# Nanobody substitutions at an aromatic and acidic face of a DUF1566 protein

This site on a DUF1566 domain-containing protein from Betaproteobacteria poses a problem of mixed chemistry. Tryptophan, methionine and phenylalanine side chains lie among polar strand residues, a cluster of aspartates and an arginine. A binder has to cover the nonpolar surface while compensating any polar group that it cuts off from water.

Target sequence: MSTRAQWESENLKSGEIYAGLILGKNGPDHHLILLPGEAENLTFAQANEWAKEAGGELPSRREQSLLFANCKDQFQPRWYWSSEQHAANGSCAWMQDFDDGDQNNSHKGGEFRARAVRRVTI

Starting nanobody: QWQLVESGGGLVQAGGSLRLSCTASGFTLILYLMGWYRQTAGNEREWVAFIDKHGDKNYADSVKGRFTISRDNAKNTVYLQMNSLKPEDTAVYYCAANGRGMDEESWGQGTPVTVSS

In silico complex, binder last:
């Protein structure tokens, strides 16, 4: 059994998928875990609330890039909200299209898909 | 190098219709989330509508059922069909490619719309 397989058996809950390691820039690294389930047609606020109720959070843009690389088959080829608000325009937030990995922002009132992640700090 | 040019604005009576156009040059608009915004003097720009590369459309509550966003990929142009216009719709309308049109000078010059009672 590989070291990853053993780690996954000890750390994943039913329906969860290990997405990989996010390297910390000035803080700790973390393992990224994709939670089961998704929702569609949610505003940014609704997506954040939904992710919290699912037991996690929306992924950051860096985490969405890792999810695209390792877990693309777990997403529809559509836009999914990230957790990140637009720094210069608080009416907008970032999202990723899992068709091609493009990242862009949208008004928070737009309705897009969501999936949730959780993190295990190293 | 990248340009968005809005057109089609004007003066119209309440209850009337206008069709705005936004033509992109220097990039292929189907690759982006395209949007319409509007602004009155002294206020922040208000989001109106988006169309994404998959053809999915989103509207602000204030315009749902009255406005329709669409695009013509061959003409590299996005449209806003505005029906049942109200005086409250009076604004300068801007087209934006989201991500680029939100941060800096990636907006067009805008096209003014005046709706009289």
């Amino acid at each position: 059994m590989s070291t990853r397989a053993q780690w996954e058996s000890e750390n994943l809950k039913s329906g969860e998928i290990y997405a990989g390691l996010i390297l910390g820039k000035n803080g700790p690294d973390h393992h990224l875990i994709l939670l089961p389930g998704e929702a569609e047609n949610l505003t940014f606020a609704q997506a954040n609330e939904w992710a919290k109720e699912a037991g996690g959070e929306l992924p950051s843009r860096r985490e969405q890039s890792l999810l695209f690389a390792n877990c693309k088959d777990q997403f529809q080829p559509r836009w999914y909200w990230s957790s990140e608000q637009h720094a210069a325009n608080g009416s907008c937030a970032w999202m990723q299209d899992f068709d091609d990995g493009d990242q862009n922002n949208s008004h928070k009132g737009g309705e897009f898909r969501a999936r949730a992640v959780r993190r295990v700090t190293i | 190098q990248w340009q968005l040019v809005e057109s089609g604005g004007g003066l119209v009576q309440a209850g009337g219709s206008l069709r705005l156009s936004c033509t992109a040059s220097g990039f292929t608009l189907i690759l982006y989330l395209m949007g319409w915004y509007r602004q009155t003097a002294g206020n922040e720009r208000e989001w109106v509508a988006f169309i994404d590369k998959h053809g999915d459309k989103n509207y602000a509550d204030s315009v749902k059922g009255r406005f329709t966003i669409s695009r013509d990929n061959a003409k590299n142009t996005v449209y806003l069909q505005m029906n049942s216009l109200k005086p409250e719709d009076t604004a300068v309308y801007y087209c934006a490619a989201n991500g680029r049109g939100m941060d800096e000078e990636s907006w067009g010059q805008g096209t003014p719309v005046t709706v009289s009672s």

All structures and binding outcomes here are computed predictions, not measurements. Numbering runs sequentially along each chain and follows no antibody scheme. Each mutant is made from, and compared with, the template, meaning the best design up to that point.

## 1. Leucine 33 to phenylalanine

Following the substitution of leucine 33 to phenylalanine in CDR1, the complex is predicted to be more stable. Leu33 rests against the target's Met95 and Ser106. Phe33 keeps both and also reaches the target's Trp79, Asn104 and Phe112, so the larger ring probably fills the nonpolar patch more completely.

Elsewhere, binder Glu105 gains a hydrogen bond to target Asn89, while binder His54 loses those to target Arg78 and the Pro77 backbone. Phe33 is carried forward.

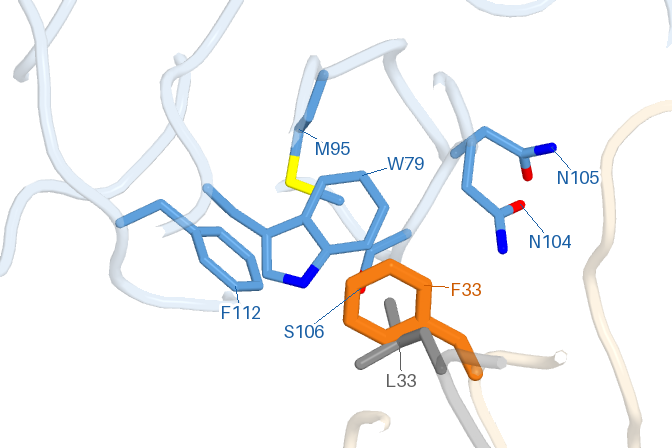
Leucine 33 to phenylalanine, with the old side chain in gray, the new one in orange and target residues, including Trp79, Met95 and Phe112, in blue. Dashes in these pictures mark polar contacts in a single prediction; only those that persist from model to model count as bonds in the text.

## 2. Phenylalanine 50 to tyrosine, lysine 53 to glutamate

Judged against the template, phenylalanine 50 to tyrosine with lysine 53 to glutamate, both in CDR2, confers improved predicted binding. The ring at 50 moves from the target's Gly110 and Phe112 to its Ser106 and His107, hydrogen bonding to the His107 backbone. Lys53 lies against target Trp79 and forms salt bridges with target Asp97, Asp100 and Asp102. Glu53 trades those bridges for a hydrogen bond to Trp79, despite like charges nearby. Binder His54 regains its bond to the target's Pro77 backbone.

The new hydrogen bonds may outweigh the repulsion, but neither substitution can be credited alone. Both enter the template.

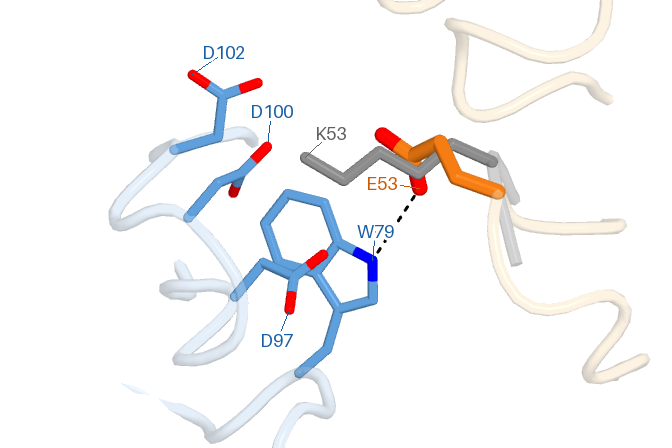
Lysine 53 to glutamate beside target Trp79, Asp97, Asp100 and Asp102.

## 3. Phenylalanine 33 to leucine, tyrosine 50 to phenylalanine

Relative to the template, the mutant with phenylalanine 33 to leucine and tyrosine 50 to phenylalanine is predicted to bind far worse. Leu33 loses the target's Trp79 and only grazes its Met95, Asn105 and Phe112. Phe50, lacking a hydroxyl, gives up the bond to the target's His107 backbone and returns to Gly110 and Phe112. Poorer cover of the nonpolar patch would agree with the first mutant, though both substitutions may contribute. Neither is kept.

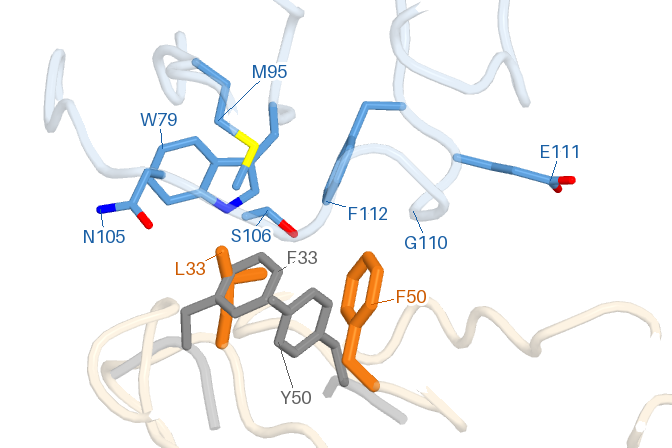
Phenylalanine 33 to leucine and tyrosine 50 to phenylalanine, with target Trp79, Met95, Gly110 and Phe112.

## 4. Glutamate 53 to arginine, aspartate 56 to glutamate

After the CDR2 substitutions glutamate 53 to arginine and aspartate 56 to glutamate, the modelled complex is far less stable. Arg53 pairs with the target's Asp97, Asp100 and Asp102 but forfeits the hydrogen bond and packing with its Trp79. Glu56 preserves the salt bridge to target Arg78. The loss at Trp79 or the longer, more flexible acid at 56 could be responsible, and better charge matching does not rescue the pair. The template stands.

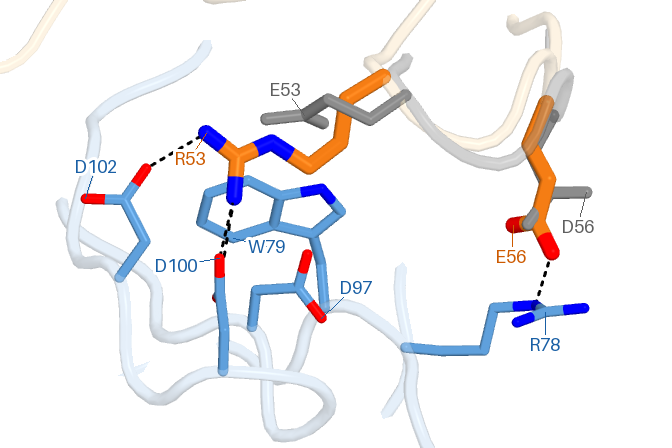
Glutamate 53 to arginine and aspartate 56 to glutamate, with target Arg78, Trp79, Asp97, Asp100 and Asp102.

## 5. Phenylalanine 33 to isoleucine, histidine 54 to tyrosine

Against the template, phenylalanine 33 to isoleucine with histidine 54 to tyrosine confers greatly diminished predicted binding. In the template, Phe33 covers the nonpolar patch, while His54 of CDR2 nestles among the target's Arg78, Asp97 and Asp99 and hydrogen bonds to Asp97 and the Pro77 backbone. The mutant cannot be placed reliably on the target, so its contacts offer no explanation. Both substitutions are dropped.

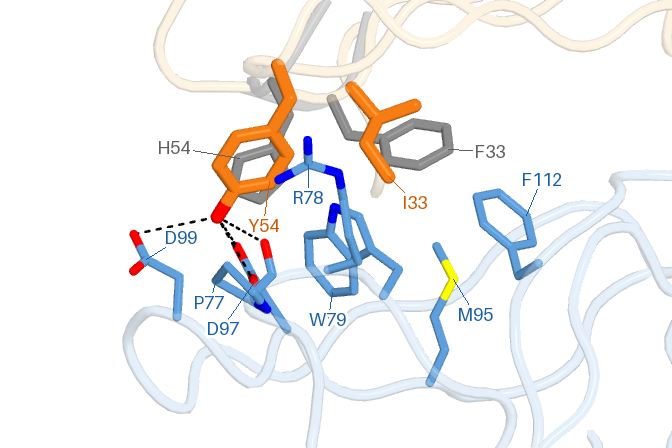
Histidine 54 to tyrosine and phenylalanine 33 to isoleucine, with target Arg78, Trp79, Met95 and Asp97.

## 6. Tyrosine 50 to phenylalanine, histidine 54 to tyrosine

Combining tyrosine 50 to phenylalanine with histidine 54 to tyrosine gives a mutant expected to bind much worse than the template. Tyr54 retains the hydrogen bonds to the target's Pro77 and Asp97, but touches its Trp79 in place of Asp99. Phe50 loses target His107, and the binder's framework Trp47 parts from target Gly110. The larger ring at 54 may fit awkwardly, although these modest shifts do not fully explain so large a drop. The template is unchanged.

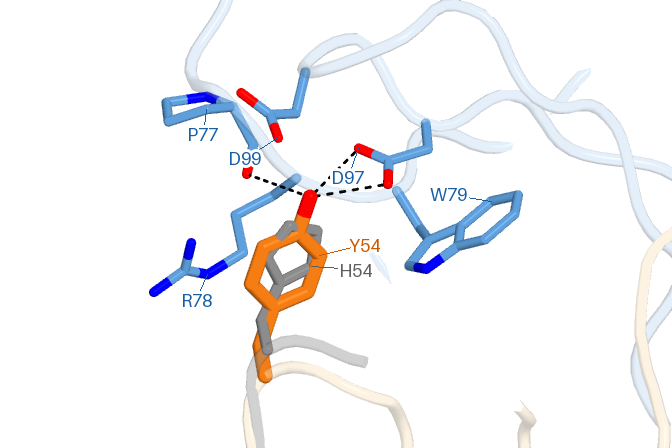
Histidine 54 to tyrosine among target Pro77, Arg78, Trp79, Asp97 and Asp99.

## 7. Tyrosine 50 to isoleucine, asparagine 98 to leucine

Following tyrosine 50 to isoleucine and, in CDR3, asparagine 98 to leucine, the computed complex is much less stable. Tyr50 lies along the target's Ser106 and His107, and the backbone of binder Asn98 bonds to target Asn104. No dependable arrangement emerges for the mutant. Aliphatic side chains may suit this polar stretch poorly, and neither is retained.

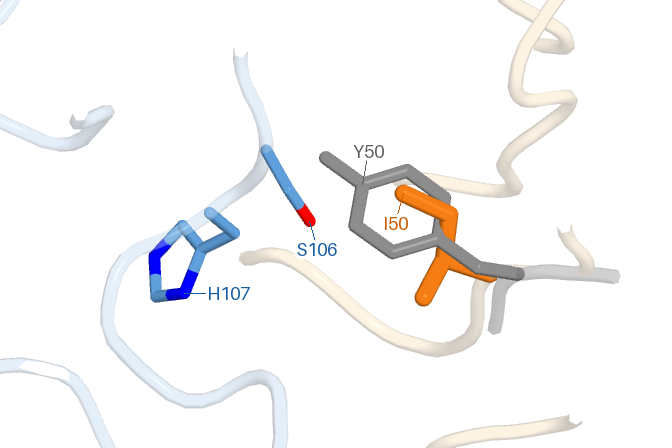
Tyrosine 50 to isoleucine next to target Ser106 and His107.

## 8. Tyrosine 50 to phenylalanine, glutamate 53 to aspartate

Compared with the template, tyrosine 50 to phenylalanine with glutamate 53 to aspartate confers diminished predicted binding. Asp53 reproduces the glutamate's contacts with target Trp79 and remains near the same like charges. Phe50 again leaves the target's His107 for Gly110 and Phe112. Hydrogen bonds from binder His54 to target Pro77 and from binder Asn98 to target Asn104 also disappear, suggesting a small shift across the interface. The pair is set aside.

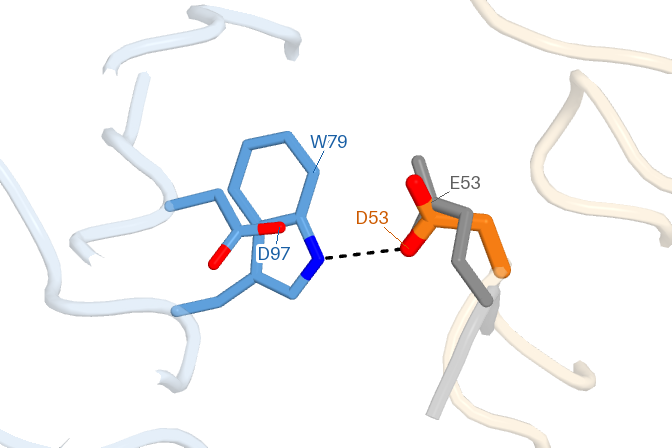
Glutamate 53 to aspartate with target Trp79 and Asp97.

## 9. Tyrosine 50 to leucine, histidine 54 to tryptophan

Relative to the template, the mutant carrying tyrosine 50 to leucine and histidine 54 to tryptophan is predicted to bind far worse. Its position on the target is too uncertain to interpret. On chemical grounds, leucine cannot replace the tyrosine's bond to the target's His107 backbone, and tryptophan may be too bulky for the histidine's place beside target Arg78 and Asp97. Neither goes forward.

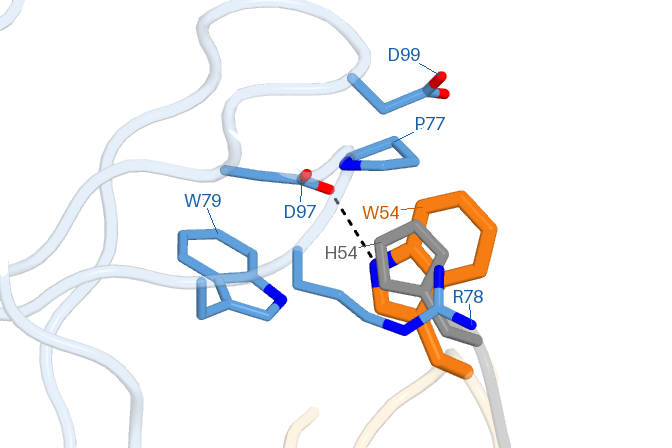
Histidine 54 to tryptophan with target Pro77, Arg78, Asp97 and Asp99.

## 10. Histidine 54 to glutamate, arginine 100 to lysine

With histidine 54 to glutamate and arginine 100 to lysine, the complex is predicted to be far less stable. There is no trustworthy bound structure to inspect. Binder Arg100, in CDR3, has no steady partner in this template, and lysine conserves its charge. Glu54 would put an acid beside the target's Asp97 and Asp99, making repulsion a plausible but unproven cause. The template stays.

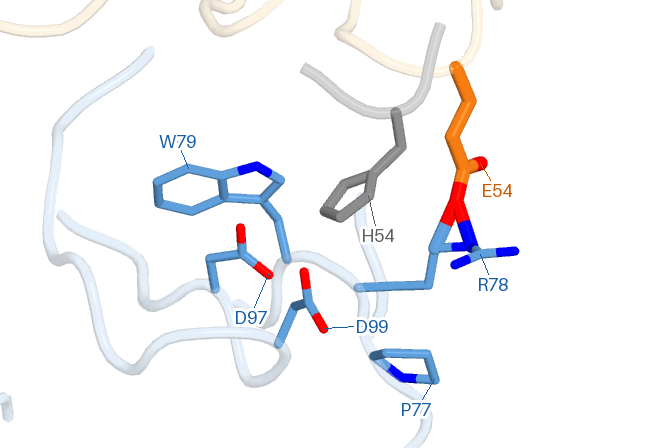
Histidine 54 to glutamate with target Arg78, Asp97 and Asp99.

## 11. Aspartate 52 to leucine, arginine 100 to asparagine

Judged against the template, aspartate 52 to leucine with arginine 100 to asparagine confers sharply reduced binding in the prediction. Asp52, in CDR2, sits against target Trp79, whereas Leu52 meets target Phe112. Asn100 merely brushes the target's Cys92 and Asn105. Binder Tyr50 picks up target Gly110 and Phe112, while binder Asn58 loses its packing with Gly110. Leucine may disturb the seating of CDR2, but its effect is not isolated. Both substitutions are discarded.

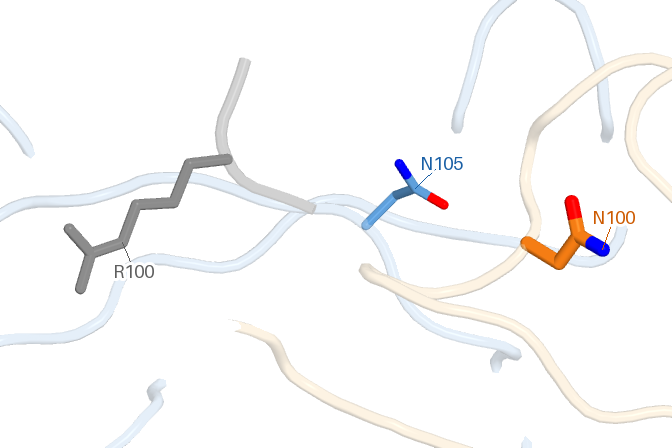
Arginine 100 to asparagine near target Asn105, with the old binder laid onto the new pose.

## 12. Aspartate 52 to tyrosine

With aspartate 52 to tyrosine alone, the nanobody is expected to bind far worse than the template. The compact aspartate fits against target Trp79, but no clear binding mode appears with tyrosine. Crowding or loss of the carboxylate could account for this, and either would also fit the leucine mutant. Asp52 remains.

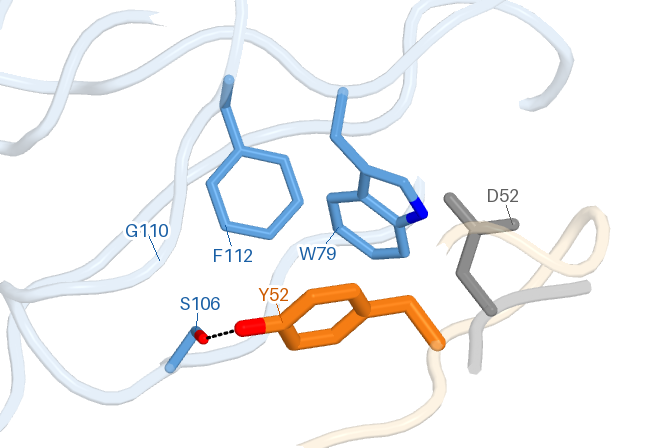
Aspartate 52 to tyrosine with target Trp79, Ser106, Gly110 and Phe112.

## 13. Leucine 29 to glycine, asparagine 58 to serine

Following leucine 29 to glycine in CDR1 and asparagine 58 to serine in CDR2, the modelled complex is far more stable. Direct contacts do not explain it. Neither residue at 29 steadily touches the target, and Ser58, like the asparagine, lies against target Gly110 and Glu111 and bonds to the Glu111 backbone.

However, binder Tyr32 now settles against target Trp79 and Asp102, hydrogen bonding to the latter, and binder Glu53 is no longer close to that aspartate. The binder's Tyr50 and His54 lose their bonds to the target backbone. Glycine may free CDR1 to bring Tyr32 in, although serine could share the credit. Both join the template.

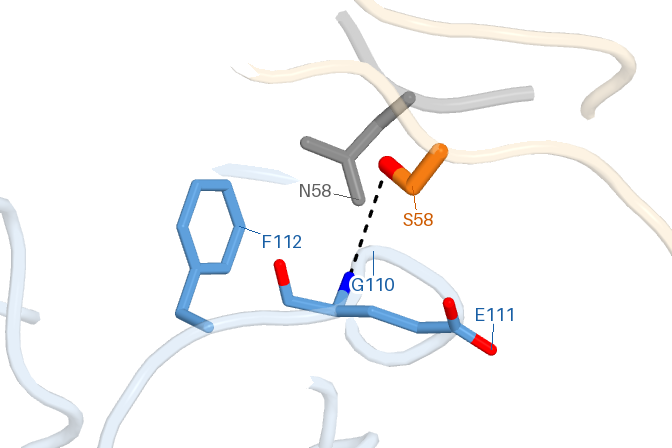
Asparagine 58 to serine beside target Gly110, Glu111 and Phe112.

## 14. Serine 58 to aspartate, arginine 100 to tyrosine

Against the new template, serine 58 to aspartate with arginine 100 to tyrosine confers much weaker predicted binding. In this template, binder Arg100 forms salt bridges with the target's Asp100 and Asp102, which tyrosine cannot do. Asp58 would also bring negative charge toward target Glu111. The mutant's placement is unreliable, so the cause stays open, and neither substitution is adopted.

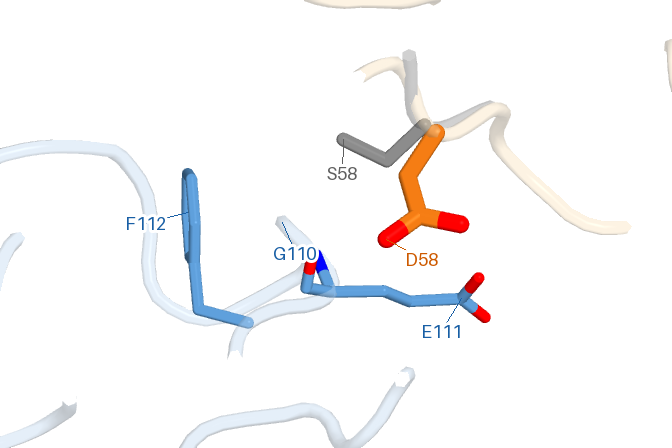
Serine 58 to aspartate near target Gly110, Glu111 and Phe112, with the mutant laid onto the earlier design's pose.

## 15. Phenylalanine 33 to tyrosine, aspartate 103 to serine

Relative to the template, the mutant with phenylalanine 33 to tyrosine and aspartate 103 to serine is predicted to bind worse. Tyr33 gains a hydrogen bond to the target's Asn105 backbone but loses packing, notably with its Trp79 and Phe112. In CDR3, Ser103 keeps the backbone bonds to target His86 and Asn105 but lacks the aspartate's side-chain bond to His86. The binder's Asn98, Gly99 and Glu104 also lose contacts, while its Tyr50 gains some. Satisfying the new hydroxyl may draw the ring off the nonpolar patch, or a looser CDR3 may be responsible. The template holds.

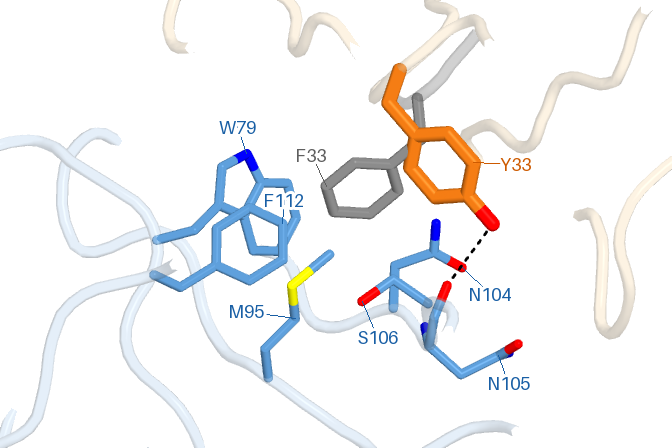
Phenylalanine 33 to tyrosine with target Trp79, Met95, Asn105 and Phe112.

## 16. Tyrosine 50 to phenylalanine, arginine 100 to proline

After tyrosine 50 to phenylalanine and arginine 100 to proline, the computed complex is more stable. Both positions actually lose contacts. Phe50 leaves target His107 and only skims Ser106, and Pro100 gives up the arginine's salt bridges. Elsewhere, binder Asp52 reaches target Phe112, and the backbone of binder Met102 bonds to target Asn104. Proline may hold CDR3 in a favorable shape, although its effect is not separated from that of Phe50. Both are kept.

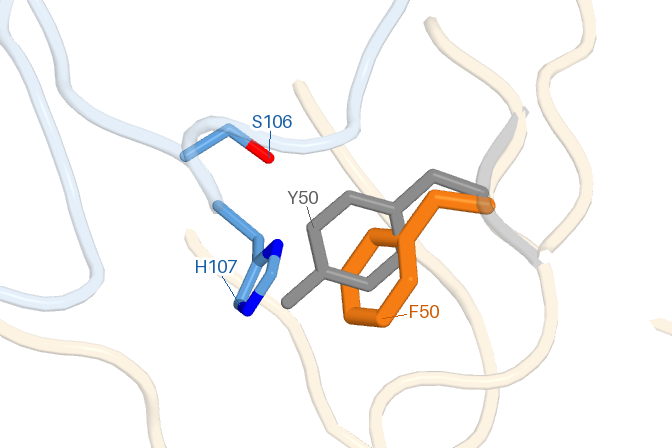
Tyrosine 50 to phenylalanine next to target Ser106 and His107.

## What this target wants from a binder

Mutant 16 is the best design overall and is predicted to bind far better than the start, with a confidently modelled interface. It differs from the start by Gly29, Phe33, Glu53, Ser58 and Pro100.

Final nanobody: QWQLVESGGGLVQAGGSLRLSCTASGFTGILYFMGWYRQTAGNEREWVAFIDEHGDKSYADSVKGRFTISRDNAKNTVYLQMNSLKPEDTAVYYCAANGPGMDEESWGQGTPVTVSS

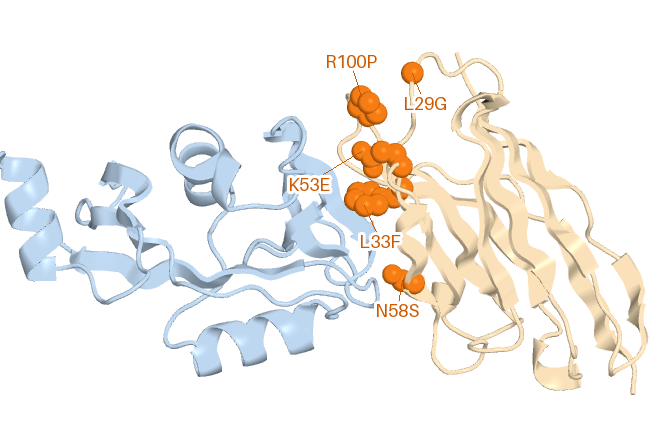
The whole final complex, with the target in pale blue, the binder in pale orange and side chains that differ from the start as orange spheres.

The predictions favor phenylalanine at binder position 33, covering the target's Trp79, Met95 and Phe112, with binder Tyr32 alongside. In CDR2 they favor a polar rim: Asp52 and Glu53 against target Trp79, His54 bonded to target Asp97, Asp56 paired with target Arg78, and Ser58 at the target's Glu111 backbone. The framework adds Tyr37 and Trp47 against target His107, and Lys64 opposite target Glu111. CDR3 contributes mainly hydrogen bonds, from Asn98, Asp103 and its backbone to the target's His86, Asn104 and Asn105.

Loop shape also seems to matter, since Gly29 and Pro100 each belong to a favored pair without steadily touching the target. Position 50 accepts phenylalanine or tyrosine, depending on the accompanying substitutions.

The predictions disfavor bulk at 52. They also disfavor every mutant that replaces Phe33 or His54 or makes position 50 aliphatic, though those come with a second substitution. Finally, they give little reason to add positive charge merely to match the target's aspartates, as the best design does without salt bridges from either 53 or 100.